Engineer: The target is an N-acetyltransferase domain-containing protein from Bacteroidota: MKEEFLTIPLVKNETDHQYEITIDGSKAFITYRENPAMITLLHTEVEPALQGNGASTAVIEKTLDAIEQSGKKLNPLCPLVVAYIKRHPEWKRIVTEQSKSLD

The starting nanobody, numbered sequentially along its chain: QVQLQESGGGLVQAGGSLRLSCAASGTPISYYNIGWYRQAPGKQREWVAGIVRSGGTLYADFVKGRFTISRDNAKNTVFLQMNSLKPEDTAVYYCNRLIWGGPVIEGPWGKGTQVTVSS

Analyst: All structures and binding effects here are computed, with nothing measured in an assay.

Engineer: What happens with alanine in place of Leu58 in the binder's CDR2 and leucine in place of Gly101 in CDR3?

Analyst: Predicted binding is much stronger, and this becomes the baseline. Gly101 only grazed the target, whereas leucine packs against its Leu10, plausibly a useful hydrophobic contact. Ala58 gives up most of the packing on target Leu6, while the binder's Asn33 gains a hydrogen bond to target Glu61. Neither mutation can be credited alone.

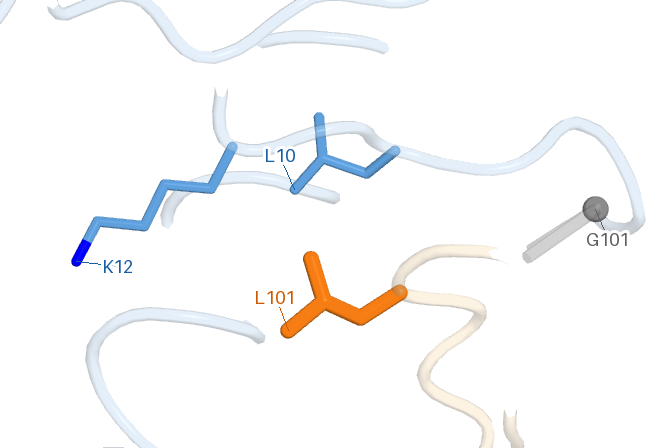
Leucine in place of Gly101 near target Leu10 and Lys12, with the old binder laid onto the new pose, the old residue gray, the new orange and the target blue. Here and below, any dashes link polar atoms that lie close in one sampled model; the discussion ignores those that don't recur across predictions.

Engineer: And valine in place of Tyr32 in CDR1, with glycine in place of Ser54 in CDR2?

Analyst: Predicted binding is far weaker, with no reliable docking. Tyr32 only brushed target Glu68 and Arg93, and Ser54 target Met1, so lost contacts explain little.

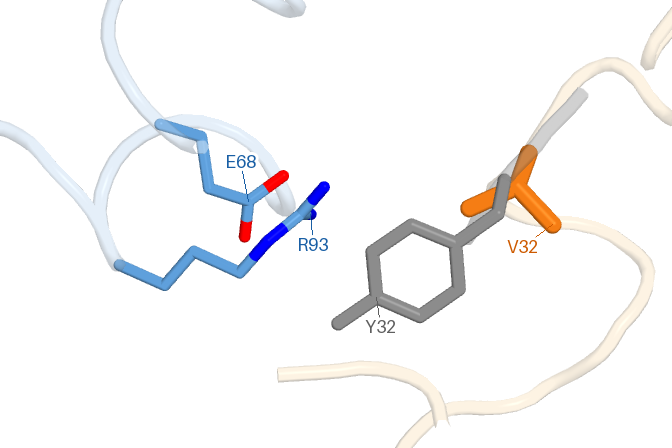
Valine in place of Tyr32, with target Glu68 and Arg93.

Engineer: What about leucine in place of Tyr31 in CDR1 and proline in place of Val52 in CDR2?

Analyst: That pair greatly weakens predicted binding. Leu31 still meets target Glu90 but loses Arg93, perhaps lacking the ring's reach. Pro52 keeps target Leu6 but loses Glu3, and CDR3 sheds contacts with target Asp65, Glu68 and Gln69.

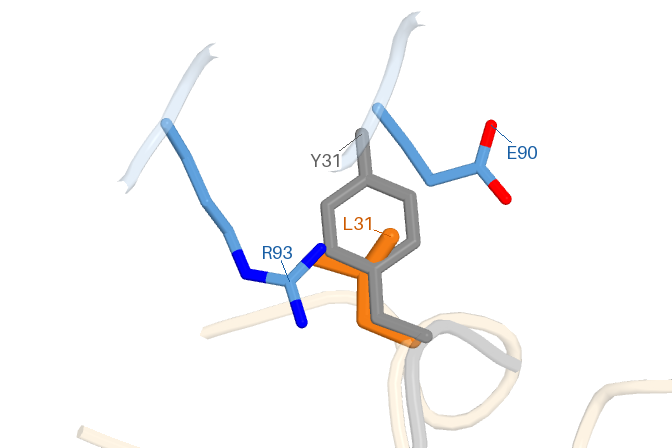
Leucine in place of Tyr31, with target Glu90 and Arg93.

Engineer: Threonine in place of Val52, with tyrosine in place of Trp100 in CDR3?

Analyst: Predicted binding is essentially unchanged, so the baseline stays. Threonine, shaped like valine, keeps the packing on target Glu3 and Leu6. Tyrosine, like tryptophan, lies against target Thr7 and Pro9 and bonds backbone to backbone with Leu10.

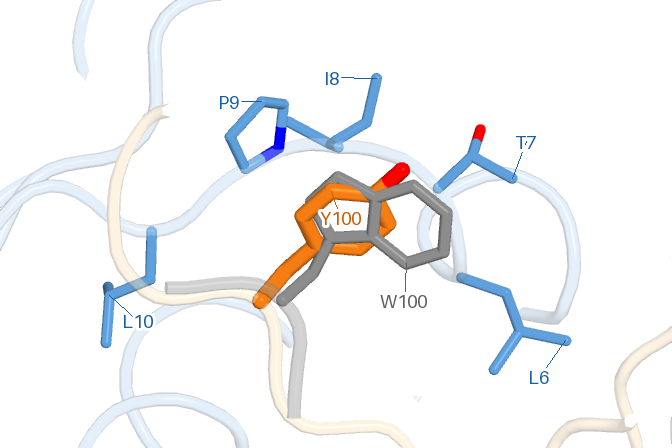
Tyrosine in place of Trp100, with target Leu6 through Leu10.

Engineer: How about aspartate in place of Ser54 and aspartate in place of Glu106 in CDR3?

Analyst: Predicted binding is stronger, and both carry forward. Where serine barely reached target Met1, Asp54 hydrogen-bonds to its backbone. Position 106 has no lasting contact either way. The binder's Arg53 also trades its salt bridge with target Asp65 for ones with Glu61 and Glu90 and moves clear of Arg93, which may ease repulsion.

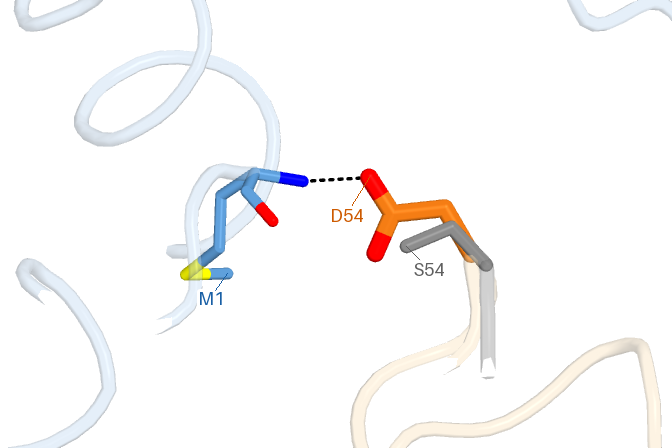
Aspartate in place of Ser54, with target Met1.

Engineer: Proline in place of Gly56 in CDR2, and arginine in place of Leu101?

Analyst: This mutant has far weaker predicted binding and no dependable pose. Leu101 sat against target Leu10, Val11 and Ala66, a nonpolar patch that probably suits a charge poorly. Gly56 hardly touched the target, but proline could distort its loop.

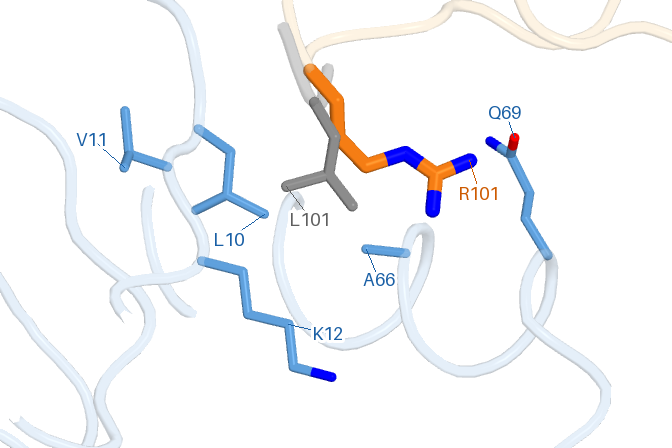
Arginine in place of Leu101, with target Leu10, Val11, Lys12, Ala66 and Gln69.

Engineer: Histidine in place of Asn33 in CDR1, plus phenylalanine in place of Arg53 in CDR2?

Analyst: Predicted binding falls sharply, and no convincing complex forms. Asn33 hydrogen-bonded to target Glu61 and Asp65, and Arg53 paired with Glu61 and Glu90 while bonding to Tyr84. Phenylalanine can make none of those bonds, and histidine may fit poorly.

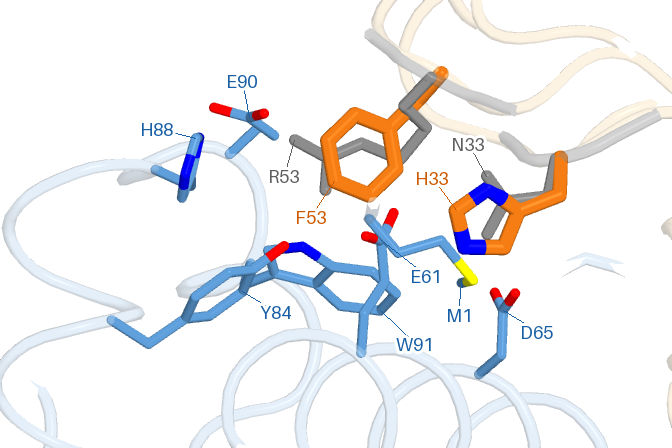
Phenylalanine in place of Arg53 and histidine in place of Asn33, laid onto the earlier pose near target Glu61, Asp65 and Glu90.

Engineer: What of arginine in place of Tyr31 and proline in place of Gly50 in CDR2?

Analyst: Predicted binding is much weaker, with the pose uncertain. Tyr31 packed on target Glu90 and bonded through its backbone to Arg93, which might repel another arginine. Gly50 only skimmed target Leu6, but proline could strain the binder's fold.

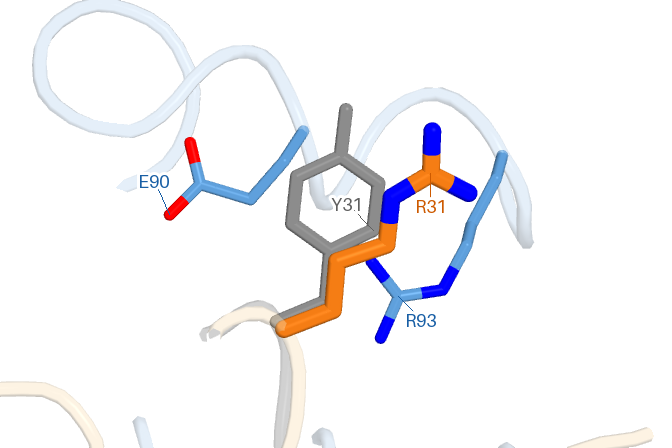
Arginine in place of Tyr31, with target Glu90 and Arg93.

Engineer: Tyrosine in place of Trp100 again, now with isoleucine in place of Leu101?

Analyst: Predicted binding weakens greatly. In this baseline, Trp100 packs against target Met1, Leu6, Leu10, Lys62 and Asp65, bonding to Asp65 and the Leu10 backbone. Tyr100 only rests on target Thr7 and Pro9, and Ile101 scarcely reaches Leu10. Tyrosine was tolerated earlier, so isoleucine's branching or tryptophan's new seating may be responsible.

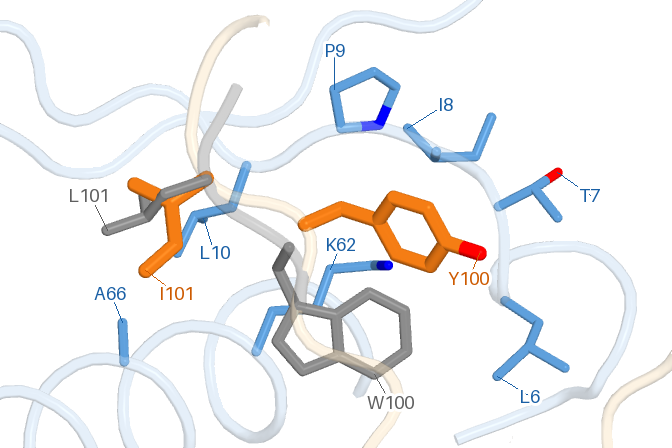
Tyrosine in place of Trp100 and isoleucine in place of Leu101, with target Leu6 through Leu10, Lys62 and Ala66.

Engineer: Lysine in place of Arg53, and tyrosine in place of Arg97 in CDR3?

Analyst: The result is far weaker predicted binding. Lysine keeps the charge but loses the salt bridges to target Glu61 and Glu90, suggesting that arginine's broad tip matters. Tyr97 packs on target Gln69 but cannot replace the salt bridges to helical Asp65 and Glu68.

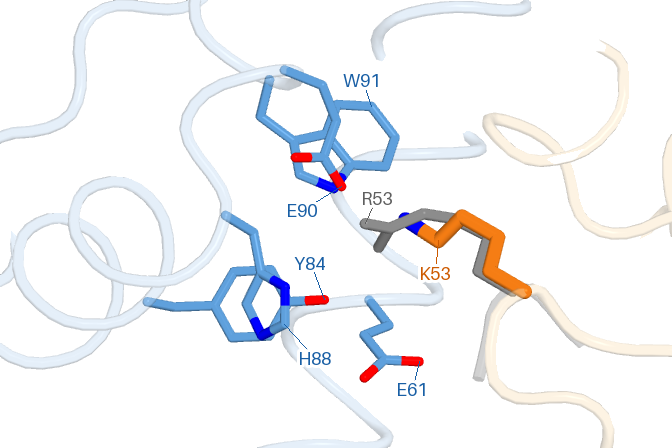
Lysine in place of Arg53, with target Glu61, Tyr84, His88, Glu90 and Trp91.

Engineer: Asparagine in place of Gly50, proline in place of Arg53 and phenylalanine in place of Leu98 in CDR3?

Analyst: Predicted binding drops steeply, with no trustworthy pose. Proline removes Arg53's charge pairing. Leu98 packed on target Leu6 and bonded through its backbone to Gln69, and extra bulk there or at position 50 could also hurt.

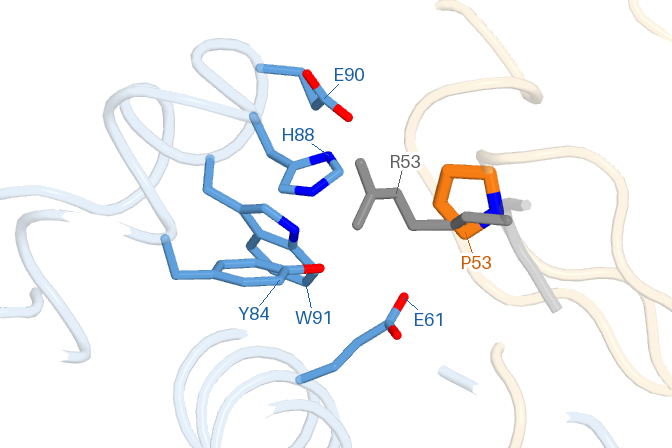
Proline in place of Arg53, with target Glu61, Tyr84, His88, Glu90 and Trp91.

Engineer: Aspartate in place of Tyr31, with glycine in place of Asn33?

Analyst: Predicted binding is much weaker. Asp31 still touches target Glu90, but now sets negative charge against negative charge. Glycine has no side chain to maintain Asn33's hydrogen bonds to target Glu61 and Asp65.

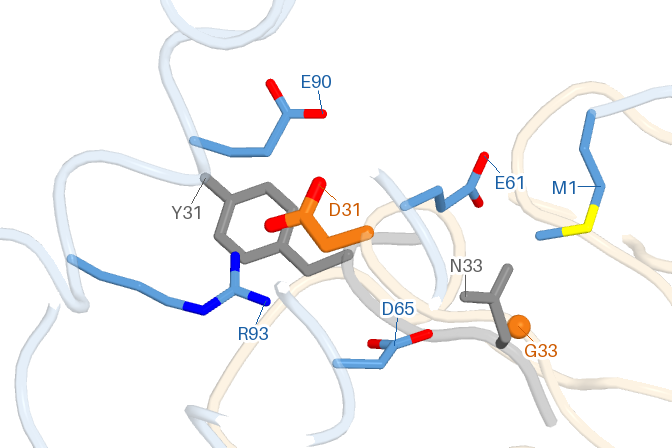
Aspartate in place of Tyr31 and glycine in place of Asn33, near target Glu61, Asp65, Glu90 and Arg93.

Engineer: Aspartate in place of Asn33 and alanine in place of Arg53?

Analyst: These give far weaker predicted binding and no settled pose. Aspartate swaps a hydrogen-bond donor for a negative charge beside target Glu61 and Asp65, while alanine removes a positive partner. Both probably suit this acidic surface badly.

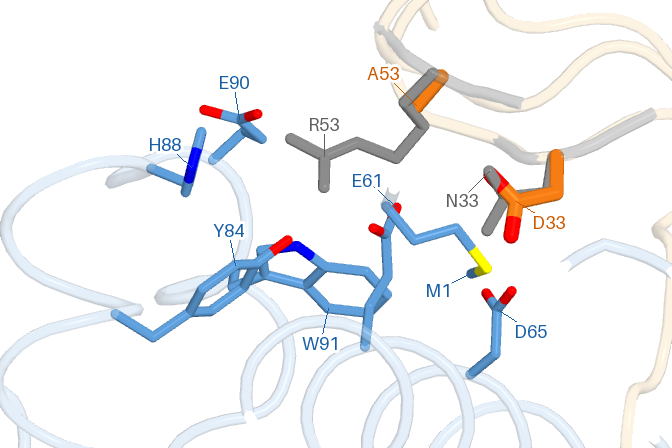
Aspartate in place of Asn33 and alanine in place of Arg53, laid onto the earlier pose near target Glu61, Asp65 and Glu90.

Engineer: Methionine in place of Asn33, and tyrosine in place of Thr57 in CDR2?

Analyst: Predicted binding weakens markedly, and the docking is unreliable. Methionine cannot donate asparagine's hydrogen bonds. Thr57 only grazed target Glu3 and Leu6, so tyrosine's part is unclear.

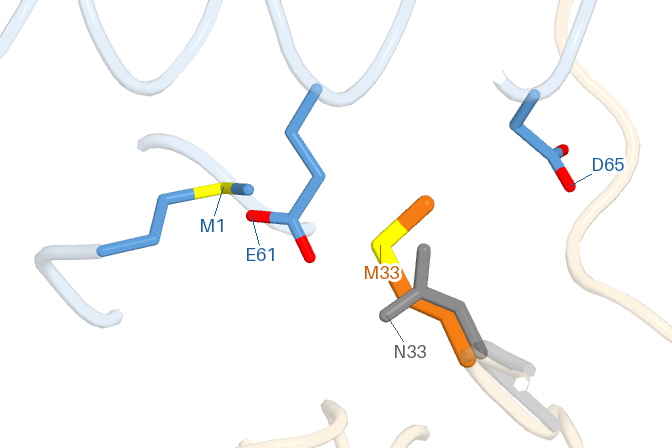
Methionine in place of Asn33, with target Met1, Glu61 and Asp65.

Engineer: Lysine in place of Gly56 and, in CDR3, isoleucine in place of Val104 and glutamine in place of Ile105?

Analyst: Predicted binding strengthens, making this the baseline. Lys56 packs against target Glu3 and Leu6, which glycine barely reached, and its charge may complement the glutamate. Positions 104 and 105 stay free of steady contact, though they could shape CDR3, where Arg97 gains packing on target Gln69 and Leu101 on Lys12.

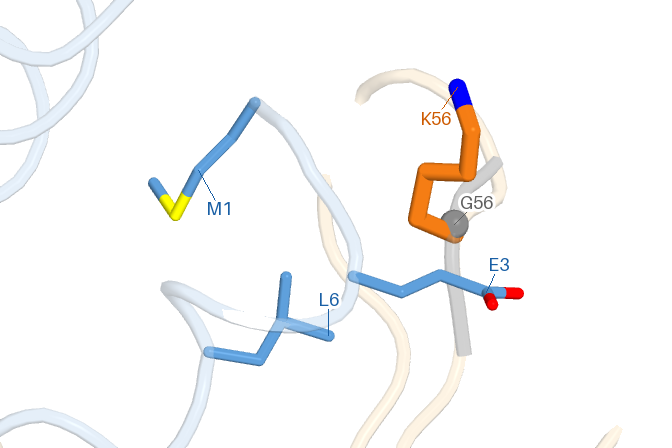
Lysine in place of Gly56, with target Met1, Glu3 and Leu6.

Engineer: Leucine in place of Tyr32, with lysine in place of Arg97?

Analyst: Predicted binding is weaker. Leu32 retains little of tyrosine's packing on target Arg93. Lys97 keeps the salt bridge to target Glu68 but loses Asp65 and the packing on Glu68 and Gln69, so charge seems only a partial substitute.

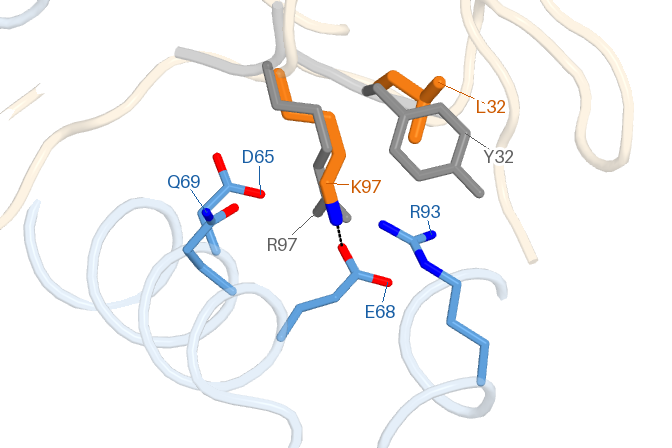
Lysine in place of Arg97 and leucine in place of Tyr32, with target Asp65, Glu68, Gln69 and Arg93.

Engineer: Isoleucine in place of Thr57, tryptophan in place of Arg97 and aspartate in place of Leu101?

Analyst: Much weaker binding is predicted, without a credible pose. Tryptophan cannot form Arg97's salt bridges, and aspartate brings charge to the patch around target Leu10. Either could hurt, while Thr57 had little contact to lose.

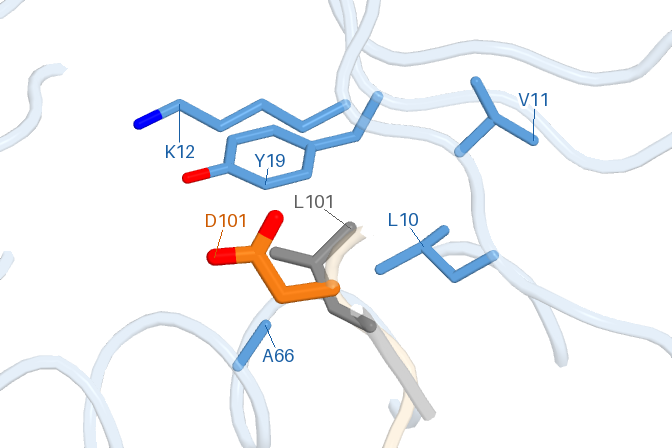
Aspartate in place of Leu101, with target Leu10, Val11, Lys12, Tyr19 and Ala66.

Engineer: Leucine in place of Tyr32, this time with phenylalanine in place of Leu101?

Analyst: Predicted binding is far weaker. Leu32 loses target Arg93. Phe101 keeps target Leu10 and Ala66 but loses Val11 and Lys12, hinting that shape matters as well as hydrophobicity.

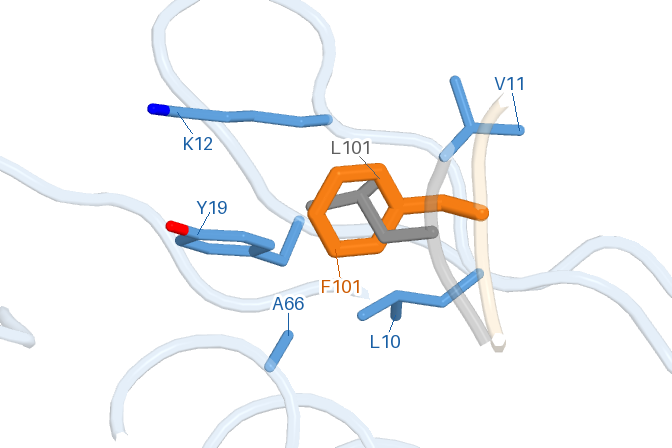
Phenylalanine in place of Leu101, with target Leu10, Val11, Lys12, Tyr19 and Ala66.

Engineer: Which design is best overall?

Analyst: The one carrying Asp54, Lys56, Ala58, Leu101, Ile104, Gln105 and Asp106, with a confidently modelled interface and far stronger predicted binding than the start: QVQLQESGGGLVQAGGSLRLSCAASGTPISYYNIGWYRQAPGKQREWVAGIVRDGKTAYADFVKGRFTISRDNAKNTVFLQMNSLKPEDTAVYYCNRLIWLGPIQDGPWGKGTQVTVSS

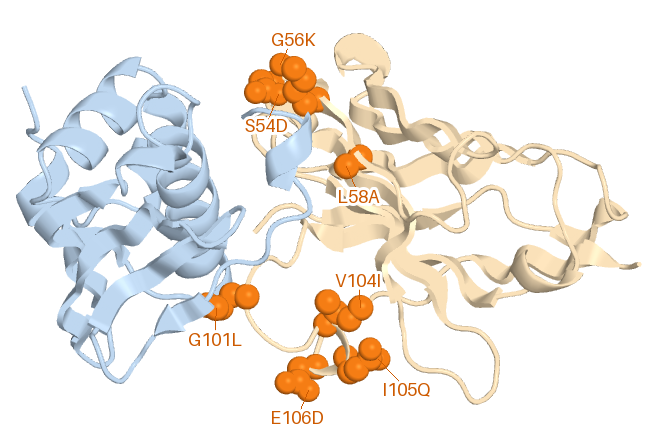
The final complex, target pale blue and binder pale orange, with side chains that differ from the start as orange spheres.

Engineer: What does this target want from a binder?

Analyst: The predictions favor hydrogen-bond donors and arginines facing the target's acidic Glu61, Asp65, Glu68 and Glu90, supplied by the binder's Asn33, Arg53 and Arg97. They favor Trp100 against target Leu6, Lys62 and Asp65, and Leu101 in the patch around Leu10 and Ala66. At the edges, Tyr31 and Tyr32 cover target Glu90 and Arg93, while Asp54 and Lys56 engage its N-terminal stretch.

They disfavor acids at binder positions 31 and 33, replacing either arginine even with lysine, charge or altered shape at 101, and prolines in CDR2. Since every mutant combines mutations, each preference is an inference.